Biochemist: The target is a DUF2493 domain-containing protein from Planctomycetales, possibly just one domain of it, and the binder is an antibody Fv.

Target: MKVLVCGSRGWTRKDLIFDQLQLLEGEVIVIHGAARGADTHAGEVAEELNFDVFACPADWKRYGRAAGIIRNRQMLDDYQPELVLAFVRNWGRSPGSRHTVDLALQRGLDVRVFDEAGPLEVEL

Starting design: VH: EVQLQQSGAELVRAGSSVKMSCKASGYDSENYDINWVKQRPGQGLEWIGYITIDDDDTKYNEKFKGKTTLTVDKSSSTAYMQLRSLTSEDSAVYFCARMSKDWDDFFSIYWGQGTTLTVSS VL: DISMTQGTSSLSARLGDRVTISCRASQDILKVINWYQQKPDGTVSLLIYYGDILDSGVPSRFSGSGSGTDYSLTISTLEQEDIATYFCQQGFGYPLTFGGGTKLEIK

Here is the predicted structure of the unmutated complex.
């Protein structure tokens, strides 16, 4: 099972990421964008759970302001995850994570979004 | 609240140089850059380039390479733009804008009030 | 360079009208587009970023939409204070580029 984790660079609740990843069974691969916050914590949690991890850093020098968005689209295209988890501090002001969630929903993927208070319901 | 204070209007002779400033105040620096934008009278907006406060990284629109130099003084949170070899085509309002570097938490863009440059022959 | 084309340079509308301003990019910009308002006194401020997210403090009568190459800004109910020039700007690639602007007047 391949799961993509994205979210805020300011995300600190590693415990909430752990709670979601520990529910997954079988052989799990965690894919994340190597950014600070949610991405880095997801990698740490995946290692604690003995899951495989693919870190996919953005090319900021090549793509500038769009680098994170381009990288997130490439992760969806290249890895074709079955599940997307997004951990965002402020859903209304997190355009990078919103872009990834929107793309995943358009592709009919299983998408779950959380803020620090818990799960959020999101629609296209 | 973040405010950008730009230096006052300039009247300069063709062939000379001018240096204008853009001071950010009222907010600590995050991951952002200072962009410069030219607006000629009654016309649209042209991006000149950016400079980052923390590491002096710059990027220039090719149209303005050779014309402009962007610098920063971190201790005063002030960005500078120097324009050289001035011609009448350089007469415009020049804005600075503080823009978040990527699209994450606390995305923001703040504009200065503009500096009017008039180049006389 | 990515060019941004606003189809109308000038618009006149009545108070209370629904107004839509269009902007087309020369390539897919993945919704990495901002909308700015320039008041008659020259003051520029952000209205909408990432295609459809309102900046803090912006009235809810403003909205953005679009994807790919085609984007628009809508004012649902035009008010007197909305007299301004509106610019789109792509943030996808360098150099950053602006649309030519749409001057909105109330008749």
């Amino acid at each position: 099972m391949k799961v993509l984790v994205c979210g805020s660079r300011g995300w600190t609740r590693k415990d909430l990421i752990f709670d979601q990843l520990q529910l997954l069974e079988g052989e799990v691969i965690v894919i994340h964008g190597a950014a600070r916050g949610a991405d880095t914590h997801a990698g740490e949690v995946a290692e604690e759970l003995n899951f495989d991890v693919f870190a996919c850093p953005a090319d900021w020098k090549r793509y500038g302001r769009a680098a994170g968005i381009i990288r997130n689209r490439q992760m969806l295209d290249d890895y074709q995850p079955e599940l997307v988890l997004a951990f965002v501090r402020n859903w209304g002001r997190s355009p990078g994570s919103r872009h990834t969630v929107d793309l995943a929903l358009q592709r009919g993927l299983d998408v779950r979004v959380f803020d620090e208070a818990g799960p959020l319901e999101v629609e296209l | 609240e973040v405010q950008l204070q730009q230096s006052g209007a300039e009247l300069v002779r063709a062939g000379s140089s001018v240096k204008m400033s853009c001071k950010a105040s009222g907010y600590d620096s995050e991951n952002y850059d200072i962009n410069w934008v030219k607006q000629r009278p009654g016309q649209g907006l042209e991006w000149i380039g950016y400079i980052t406060i923390d590491d002096d990284d710059t990027k220039y629109n090719e149209k303005f390479k050779g014309k402009t130099t962007l610098t920063v003084d971190k201790s005063s949170s002030t960005a500078y733009m120097q324009l050289r070899s001035l011609t009448s085509e350089d007469s415009a309002v020049y804005f600075c804008a503080r823009m978040s570097k990527d699209w994450d938490d606390f995305f923001s863009i703040y504009w200065g009030q503009g500096t009017t440059l008039t180049v006389s022959s | 360079d990515i060019s941004m084309t606003q189809g109308t340079s000038s618009l006149s509308a009545r108070l209370g009208d629904r107004v839509t301003i269009s902007c087309r990019a020369s390539q897919d910009i993945l919704k990495v587009i901002n909308w700015y308002q320039q008041k008659p006194d020259g003051t520029v401020s952000l209205l909408i970023y990432y295609g459809d997210i309102l900046d803090s403090g912006v009235p809810s009568r403003f909205s953005g939409s679009g994807s790919g190459t085609d984007y628009s800004l809508t004012i649902s109910t035009l008010e007197q204070e909305d007299i301004a020039t509106y610019f789109c700007q792509q943030g996808f690639g360098y150099p950053l580029t602006f649309g030519g602007g749409t001057k909105l007047e109330i008749k």

What is the site like?

Structural biologist: It spans helices and loops, mixing arginines such as Arg9, Arg65 and Arg73 with nonpolar surface at Trp60, Ile69 and Pro95. All structures and binding outcomes here are computed, not measured. H: and L: mark the heavy and light chains, each numbered sequentially; target residues have no prefix.

Biochemist: What happens with H:aspartate 105 to asparagine plus L:aspartate 55 to tryptophan?

Structural biologist: Predicted binding is weaker. H:Asp105 in CDR-H3 hydrogen-bonds to Ser8 and Ser94, whereas asparagine only grazes Arg93. In CDR-L2, tryptophan gives up a salt bridge to Arg93 and finds no lasting partner. The binder also shifts, and either swap could be responsible.

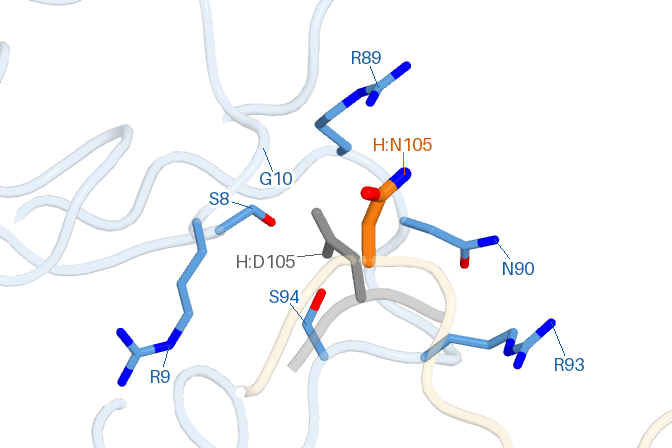
H:aspartate 105 to asparagine near Ser8 and Ser94, with the old side chain gray, the new one orange and target residues blue. Here and below, any dashes link polar atoms that lie close in one sampled model; some don't hold up in repeat predictions, and the text doesn't count them.

Biochemist: How about L:valine 32 to phenylalanine, in CDR-L1?

Structural biologist: Predicted binding is essentially unchanged. Valine just brushes Ile69, while the ring rests against Ile69 and His99. The added contact brings no clear benefit, so valine stays.

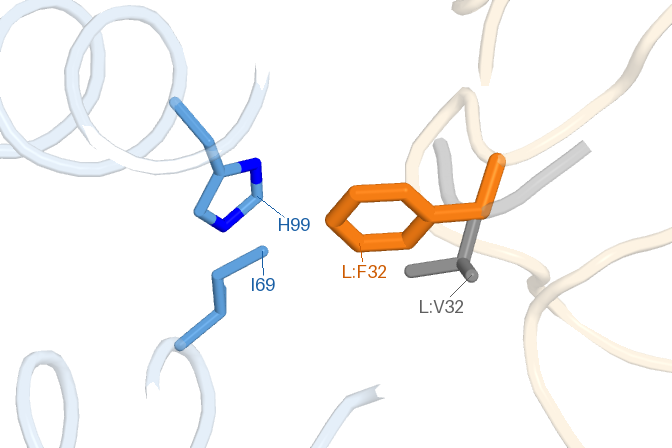
L:valine 32 to phenylalanine, with Ile69 and His99.

Biochemist: And H:aspartate 105 to lysine?

Structural biologist: That is a large predicted loss, and the candidate cannot be placed reliably on the target. Lysine cannot accept the serines' hydrogen bonds as aspartate can, and its positive charge probably suits this arginine-rich area poorly.

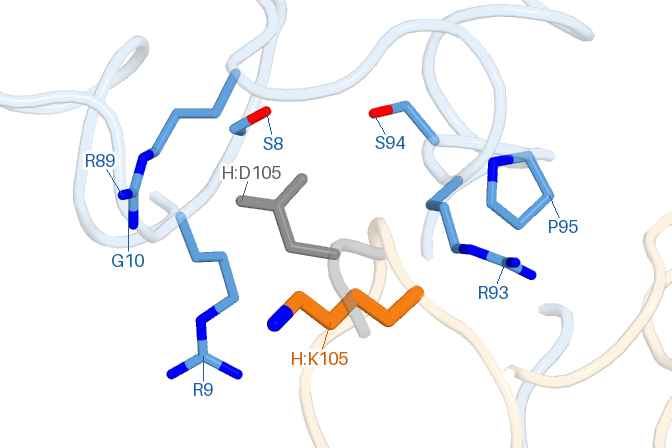
H:aspartate 105 to lysine, with Ser8, Arg9, Arg93 and Ser94.

Biochemist: What about L:glycine 91 to alanine, in CDR-L3?

Structural biologist: The prediction hardly moves. Glycine skims Arg65 and Ala66; alanine leans on Arg65 and forms a backbone hydrogen bond with it. The methyl seems merely tolerated, and is not kept.

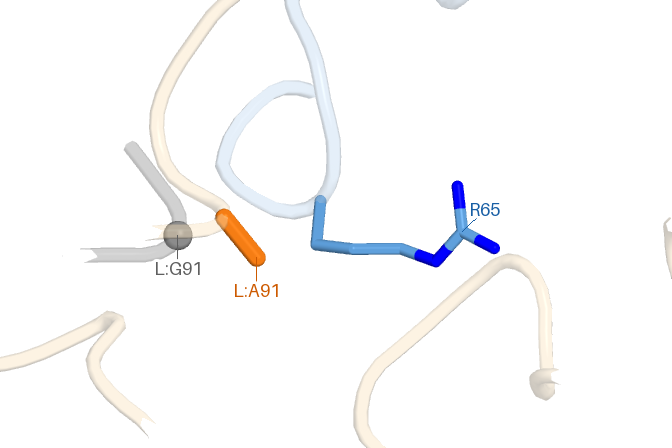
L:glycine 91 to alanine, beside Arg65.

Biochemist: In the same loop, what of L:glycine 93 to serine with L:tyrosine 94 to aspartate?

Structural biologist: This candidate is expected to be a stronger binder. Position 93 makes no lasting contact either way, but position 94 trades tyrosine's contact with Gly64 for a salt bridge to Arg65. That charge pairing is a plausible cause, though neither swap appears alone. Both enter the best design so far.

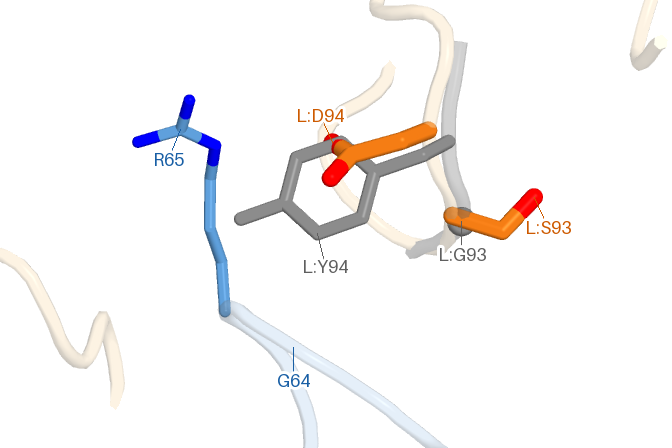
L:glycine 93 to serine and L:tyrosine 94 to aspartate, with Gly64 and Arg65.

Biochemist: On that background, what does L:phenylalanine 92 to valine do?

Structural biologist: It gives a predicted loss. The CDR-L3 ring lies against Ile70, which the shorter valine scarcely reaches, and the L:Asp55 salt bridge to Arg93 also goes. The ring may help steady this arrangement, and it stays.

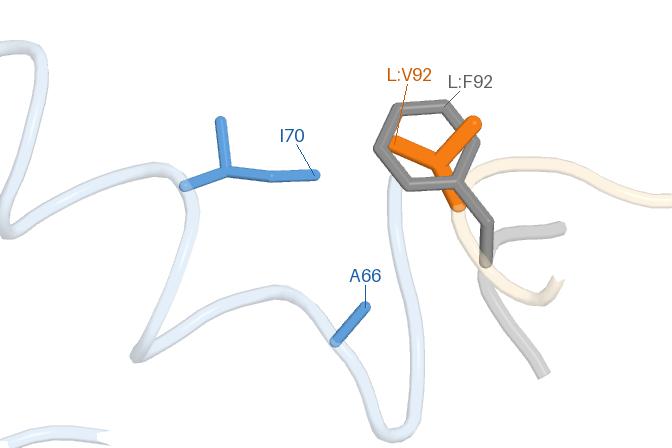
L:phenylalanine 92 to valine, with Ala66 and Ile70.

Biochemist: And L:leucine 30 to glutamate, in CDR-L1?

Structural biologist: Predicted binding is stronger. Leucine simply rests against Arg73. Glutamate forms a salt bridge with it, hydrogen-bonds to His99 and touches Leu103, as the binder settles into a different position. An acid apparently suits these polar neighbours better, and it joins the best design so far.

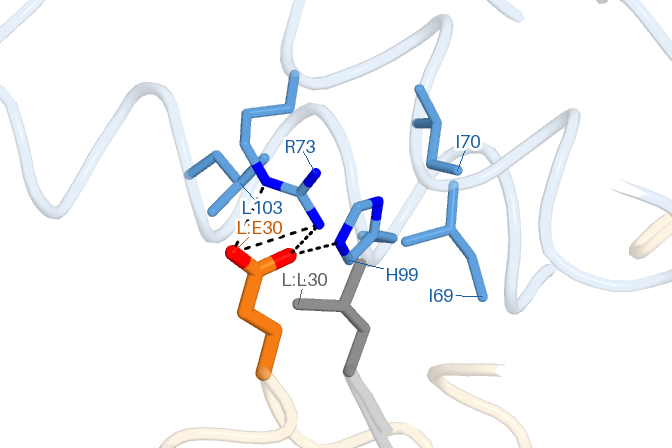
L:leucine 30 to glutamate, with Arg73, His99 and Leu103.

Biochemist: With that glutamate present, how does L:phenylalanine 92 to valine fare?

Structural biologist: This time predicted binding is about level. Valine largely gives up the ring's contacts with Ile69 and Arg73, but H:Trp103 reaches Ile69 and L:Asp94 bonds to the Arg65 backbone, perhaps compensating. The ring's value seems to depend on context. The swap is not kept.

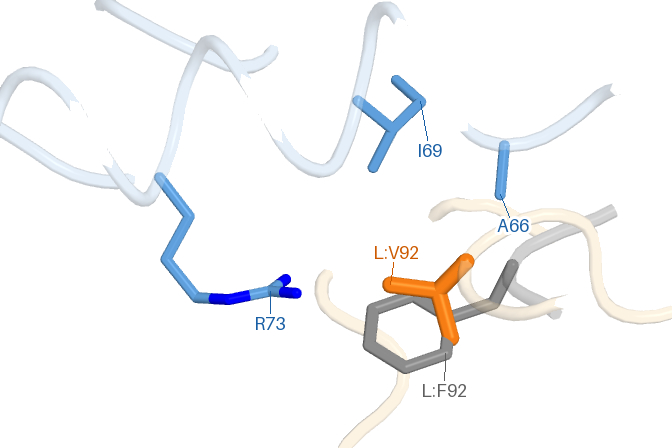
L:phenylalanine 92 to valine, with Ala66, Ile69 and Arg73.

Biochemist: What about H:phenylalanine 107 to alanine together with L:glutamate 30 to threonine?

Structural biologist: The pair is expected to be a much weaker binder. Threonine keeps the His99 hydrogen bond but loses the Arg73 salt bridge and the Leu103 contact. H:Phe107 only grazes Pro95 and alanine makes no lasting contact, though the ring might support CDR-H3. Their effects cannot be separated.

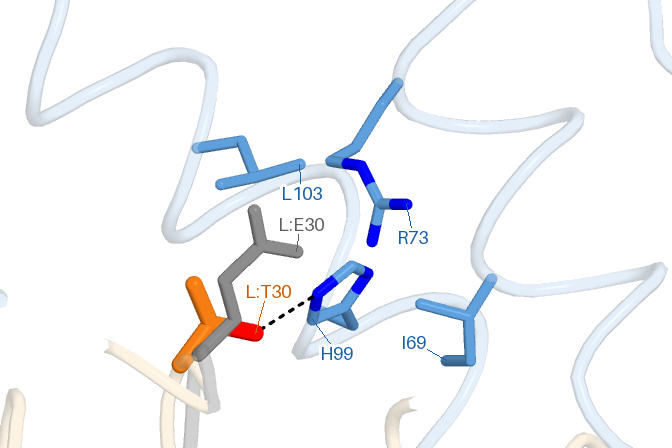
L:glutamate 30 to threonine, with Arg73, His99 and Leu103.

Biochemist: And H:aspartate 33 to leucine, in CDR-H1?

Structural biologist: That is a predicted gain. A salt bridge to Arg65 gives way to nonpolar contact with Trp60, while H:Tyr50 bonds to the Arg65 backbone and H:Trp103 meets Ile69 and Gly96. Since L:Asp94 also pairs with Arg65, this acid may be dispensable, leaving the position more useful for covering the tryptophan. Leucine goes into the best design so far.

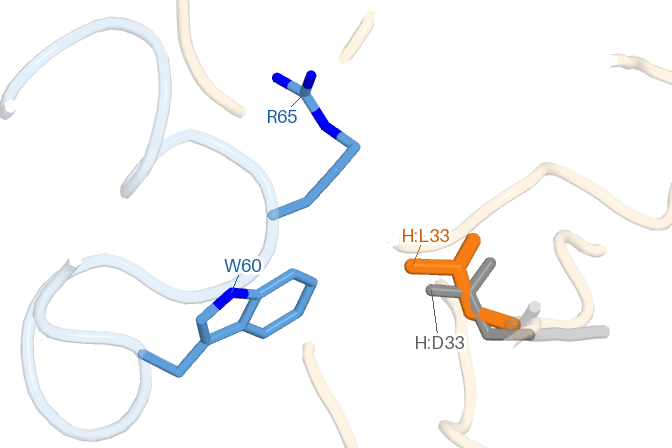
H:aspartate 33 to leucine, with Trp60 and Arg65.

Biochemist: What comes of H:tryptophan 103 to aspartate, in CDR-H3?

Structural biologist: Predicted binding is weaker. Tryptophan covers Ile69, Pro95, Gly96 and His99, with a backbone hydrogen bond to Gly96. Aspartate exchanges these for a salt bridge to Arg71, and H:Asp105 loses its serine bonds. The charge pair apparently cannot replace so broad a contact.

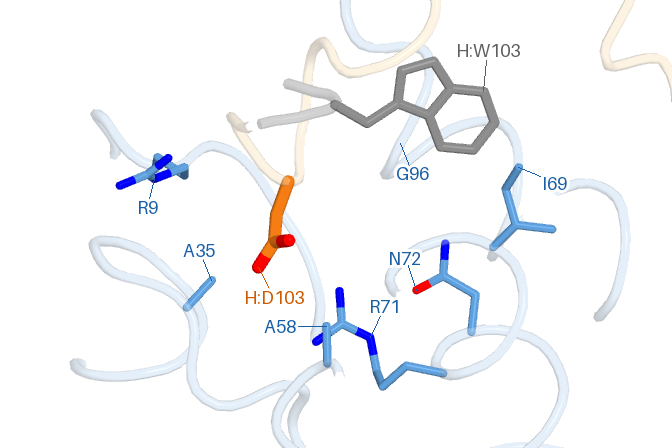
H:tryptophan 103 to aspartate, with Ile69, Arg71 and Gly96.

Biochemist: How does L:valine 32 to phenylalanine do on the present background?

Structural biologist: Here it is a predicted loss. Valine already sits against Ile69. The ring adds His99, but H:Trp103 loses that residue and H:Asp105 lets go of both serines. Extra bulk helps on neither background, and here it may crowd CDR-H3.

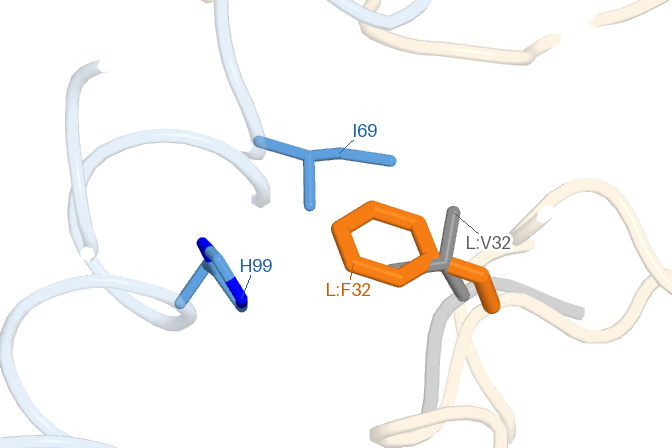
L:valine 32 to phenylalanine, with Ile69 and His99.

Biochemist: And H:threonine 52 to arginine, in CDR-H2?

Structural biologist: Predicted binding is far weaker. Threonine lightly touches Trp60, and arginine finds no stable partner. Hydrogen bonds from H:Tyr50 and L:Gly91 to Arg65 disappear, as does that from H:Trp103 to Gly96. A long, positive side chain may unsettle the region around Arg65.

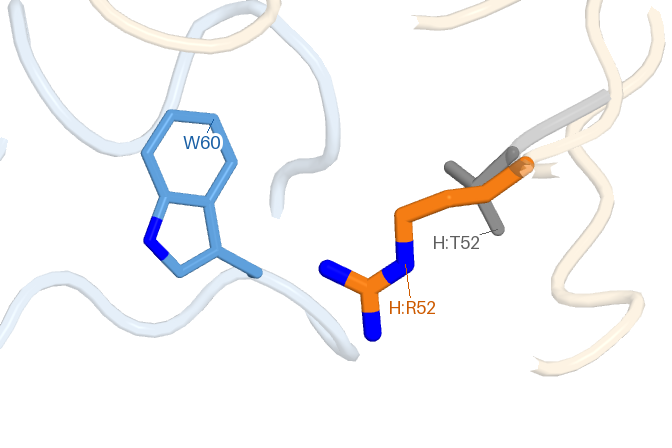
H:threonine 52 to arginine, near Trp60.

Biochemist: What about L:tyrosine 50 to arginine, in CDR-L2?

Structural biologist: A large predicted loss follows. Tyrosine lies against Pro95, Arg98 and His99 and hydrogen-bonds to Asp102. Arginine holds only Pro95, bonding to its backbone, and H:Trp103 slips off Ile69, Pro95 and Gly96. The ring probably fits this helix better than a positive charge near Arg98 does.

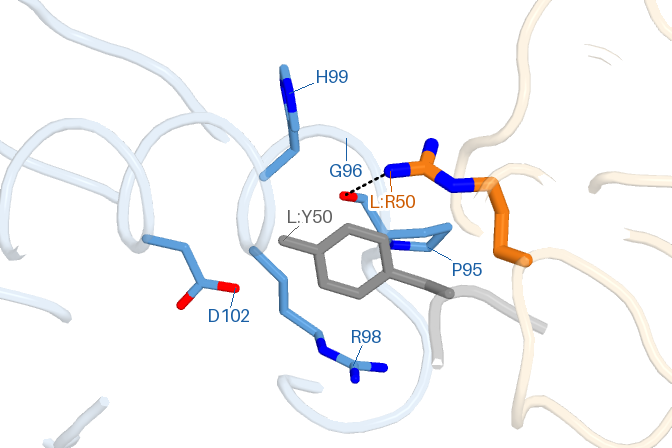
L:tyrosine 50 to arginine, with Pro95, Arg98, His99 and Asp102.

Biochemist: And H:aspartate 28 to threonine with L:isoleucine 53 to valine?

Structural biologist: This candidate is expected to be a weaker binder. Position 28, in CDR-H1, has no lasting target contact either way. L:Ile53 in CDR-L2 touches Gly92, Arg93, Pro95 and Arg98, and valine retains only Arg93. That makes it the likelier cause, though the pair cannot establish it.

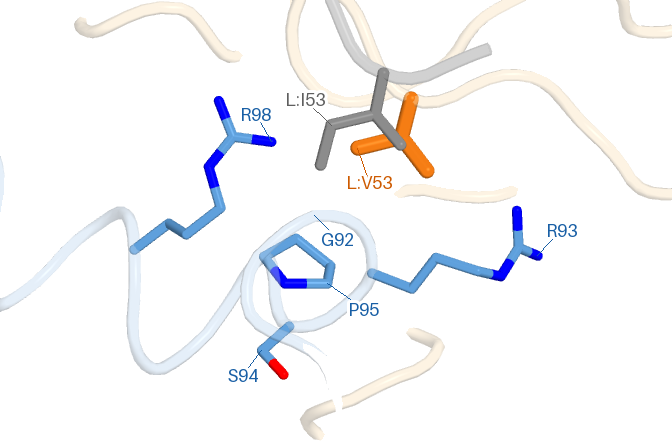
L:isoleucine 53 to valine, with Gly92, Arg93, Pro95 and Arg98.

Biochemist: What does L:isoleucine 53 to valine do alone?

Structural biologist: Predicted binding is much weaker. Again only the Arg93 contact survives, and H:Trp103 loses His99. Isoleucine's extra carbon seems to fill the space between loop and helix. The contacts do not explain why the paired swaps cost less.

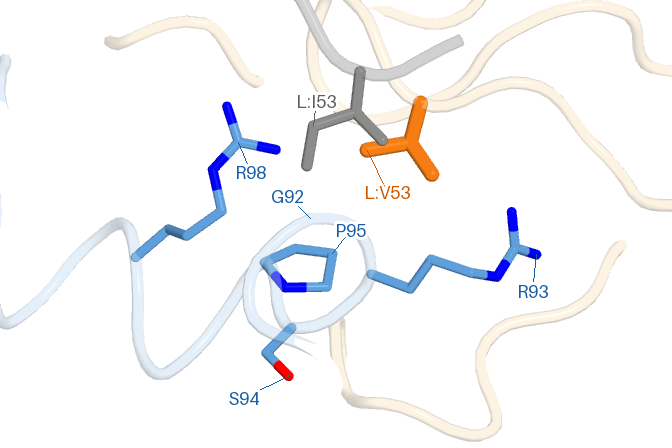
L:isoleucine 53 to valine alone, with Gly92, Arg93, Pro95 and Arg98.

Biochemist: And H:lysine 101 to methionine, in CDR-H3?

Structural biologist: It is a predicted loss. Both side chains rest on Trp60, but H:Trp103 leaves Pro95 and His99, and H:Asp104 leaves Arg9. Lysine's charge may favor the aromatic ring or help shape the loop; the local contact alone does not say.

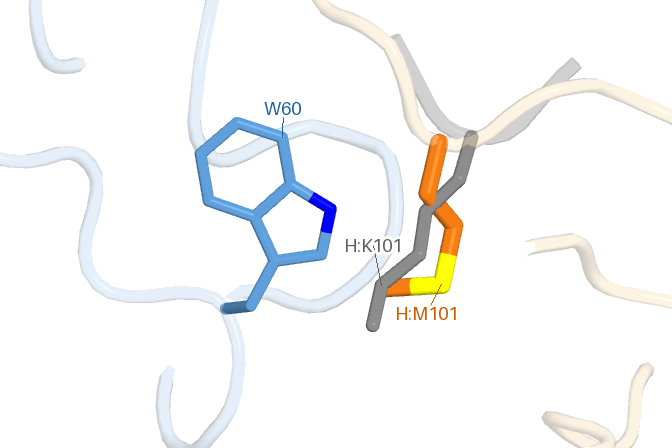
H:lysine 101 to methionine, beside Trp60.

Biochemist: Which design is best overall?

Structural biologist: The one combining H:aspartate 33 to leucine, L:leucine 30 to glutamate, L:glycine 93 to serine and L:tyrosine 94 to aspartate. It is expected to be a far stronger binder than the starting design, and its interface is predicted with confidence.

Final design: VH: EVQLQQSGAELVRAGSSVKMSCKASGYDSENYLINWVKQRPGQGLEWIGYITIDDDDTKYNEKFKGKTTLTVDKSSSTAYMQLRSLTSEDSAVYFCARMSKDWDDFFSIYWGQGTTLTVSS VL: DISMTQGTSSLSARLGDRVTISCRASQDIEKVINWYQQKPDGTVSLLIYYGDILDSGVPSRFSGSGSGTDYSLTISTLEQEDIATYFCQQGFSDPLTFGGGTKLEIK

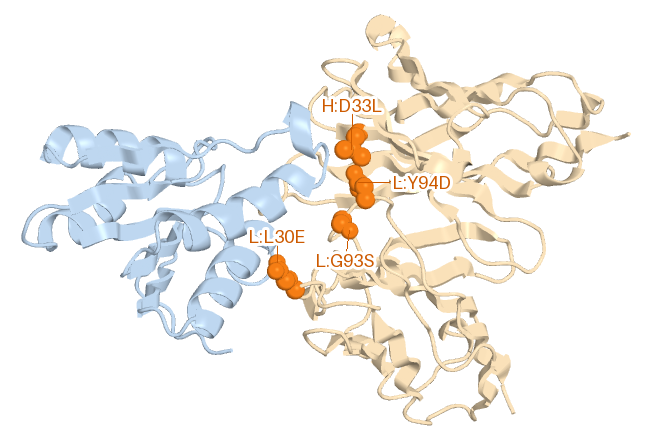
The final complex, with the target pale blue, the binder pale orange and side chains that differ from the start as orange spheres.

Biochemist: So what does this target want from a binder?

Structural biologist: The predictions favor well-placed acids around a closely fitted nonpolar patch. L:Glu30 pairs with Arg73, L:Asp94 with Arg65, and H:Asp105 bonds to Ser8 and Ser94. H:Asp102 and L:Asp52 also form salt bridges, though no candidate changes them. The patch around Ile69, Pro95 and His99 suits aromatic H:Trp103 and L:Tyr50, full-length L:Ile53 and small L:Val32, while Trp60 suits H:Leu33 and H:Lys101.

They disfavor new positive charges at H:52, H:105 and L:50, extra bulk at L:32, shortening L:53 and removing the charge at H:101. Even on this arginine-rich site, an acid is not always preferred: at H:33 and H:103, the predictions favor nonpolar contact over a salt bridge.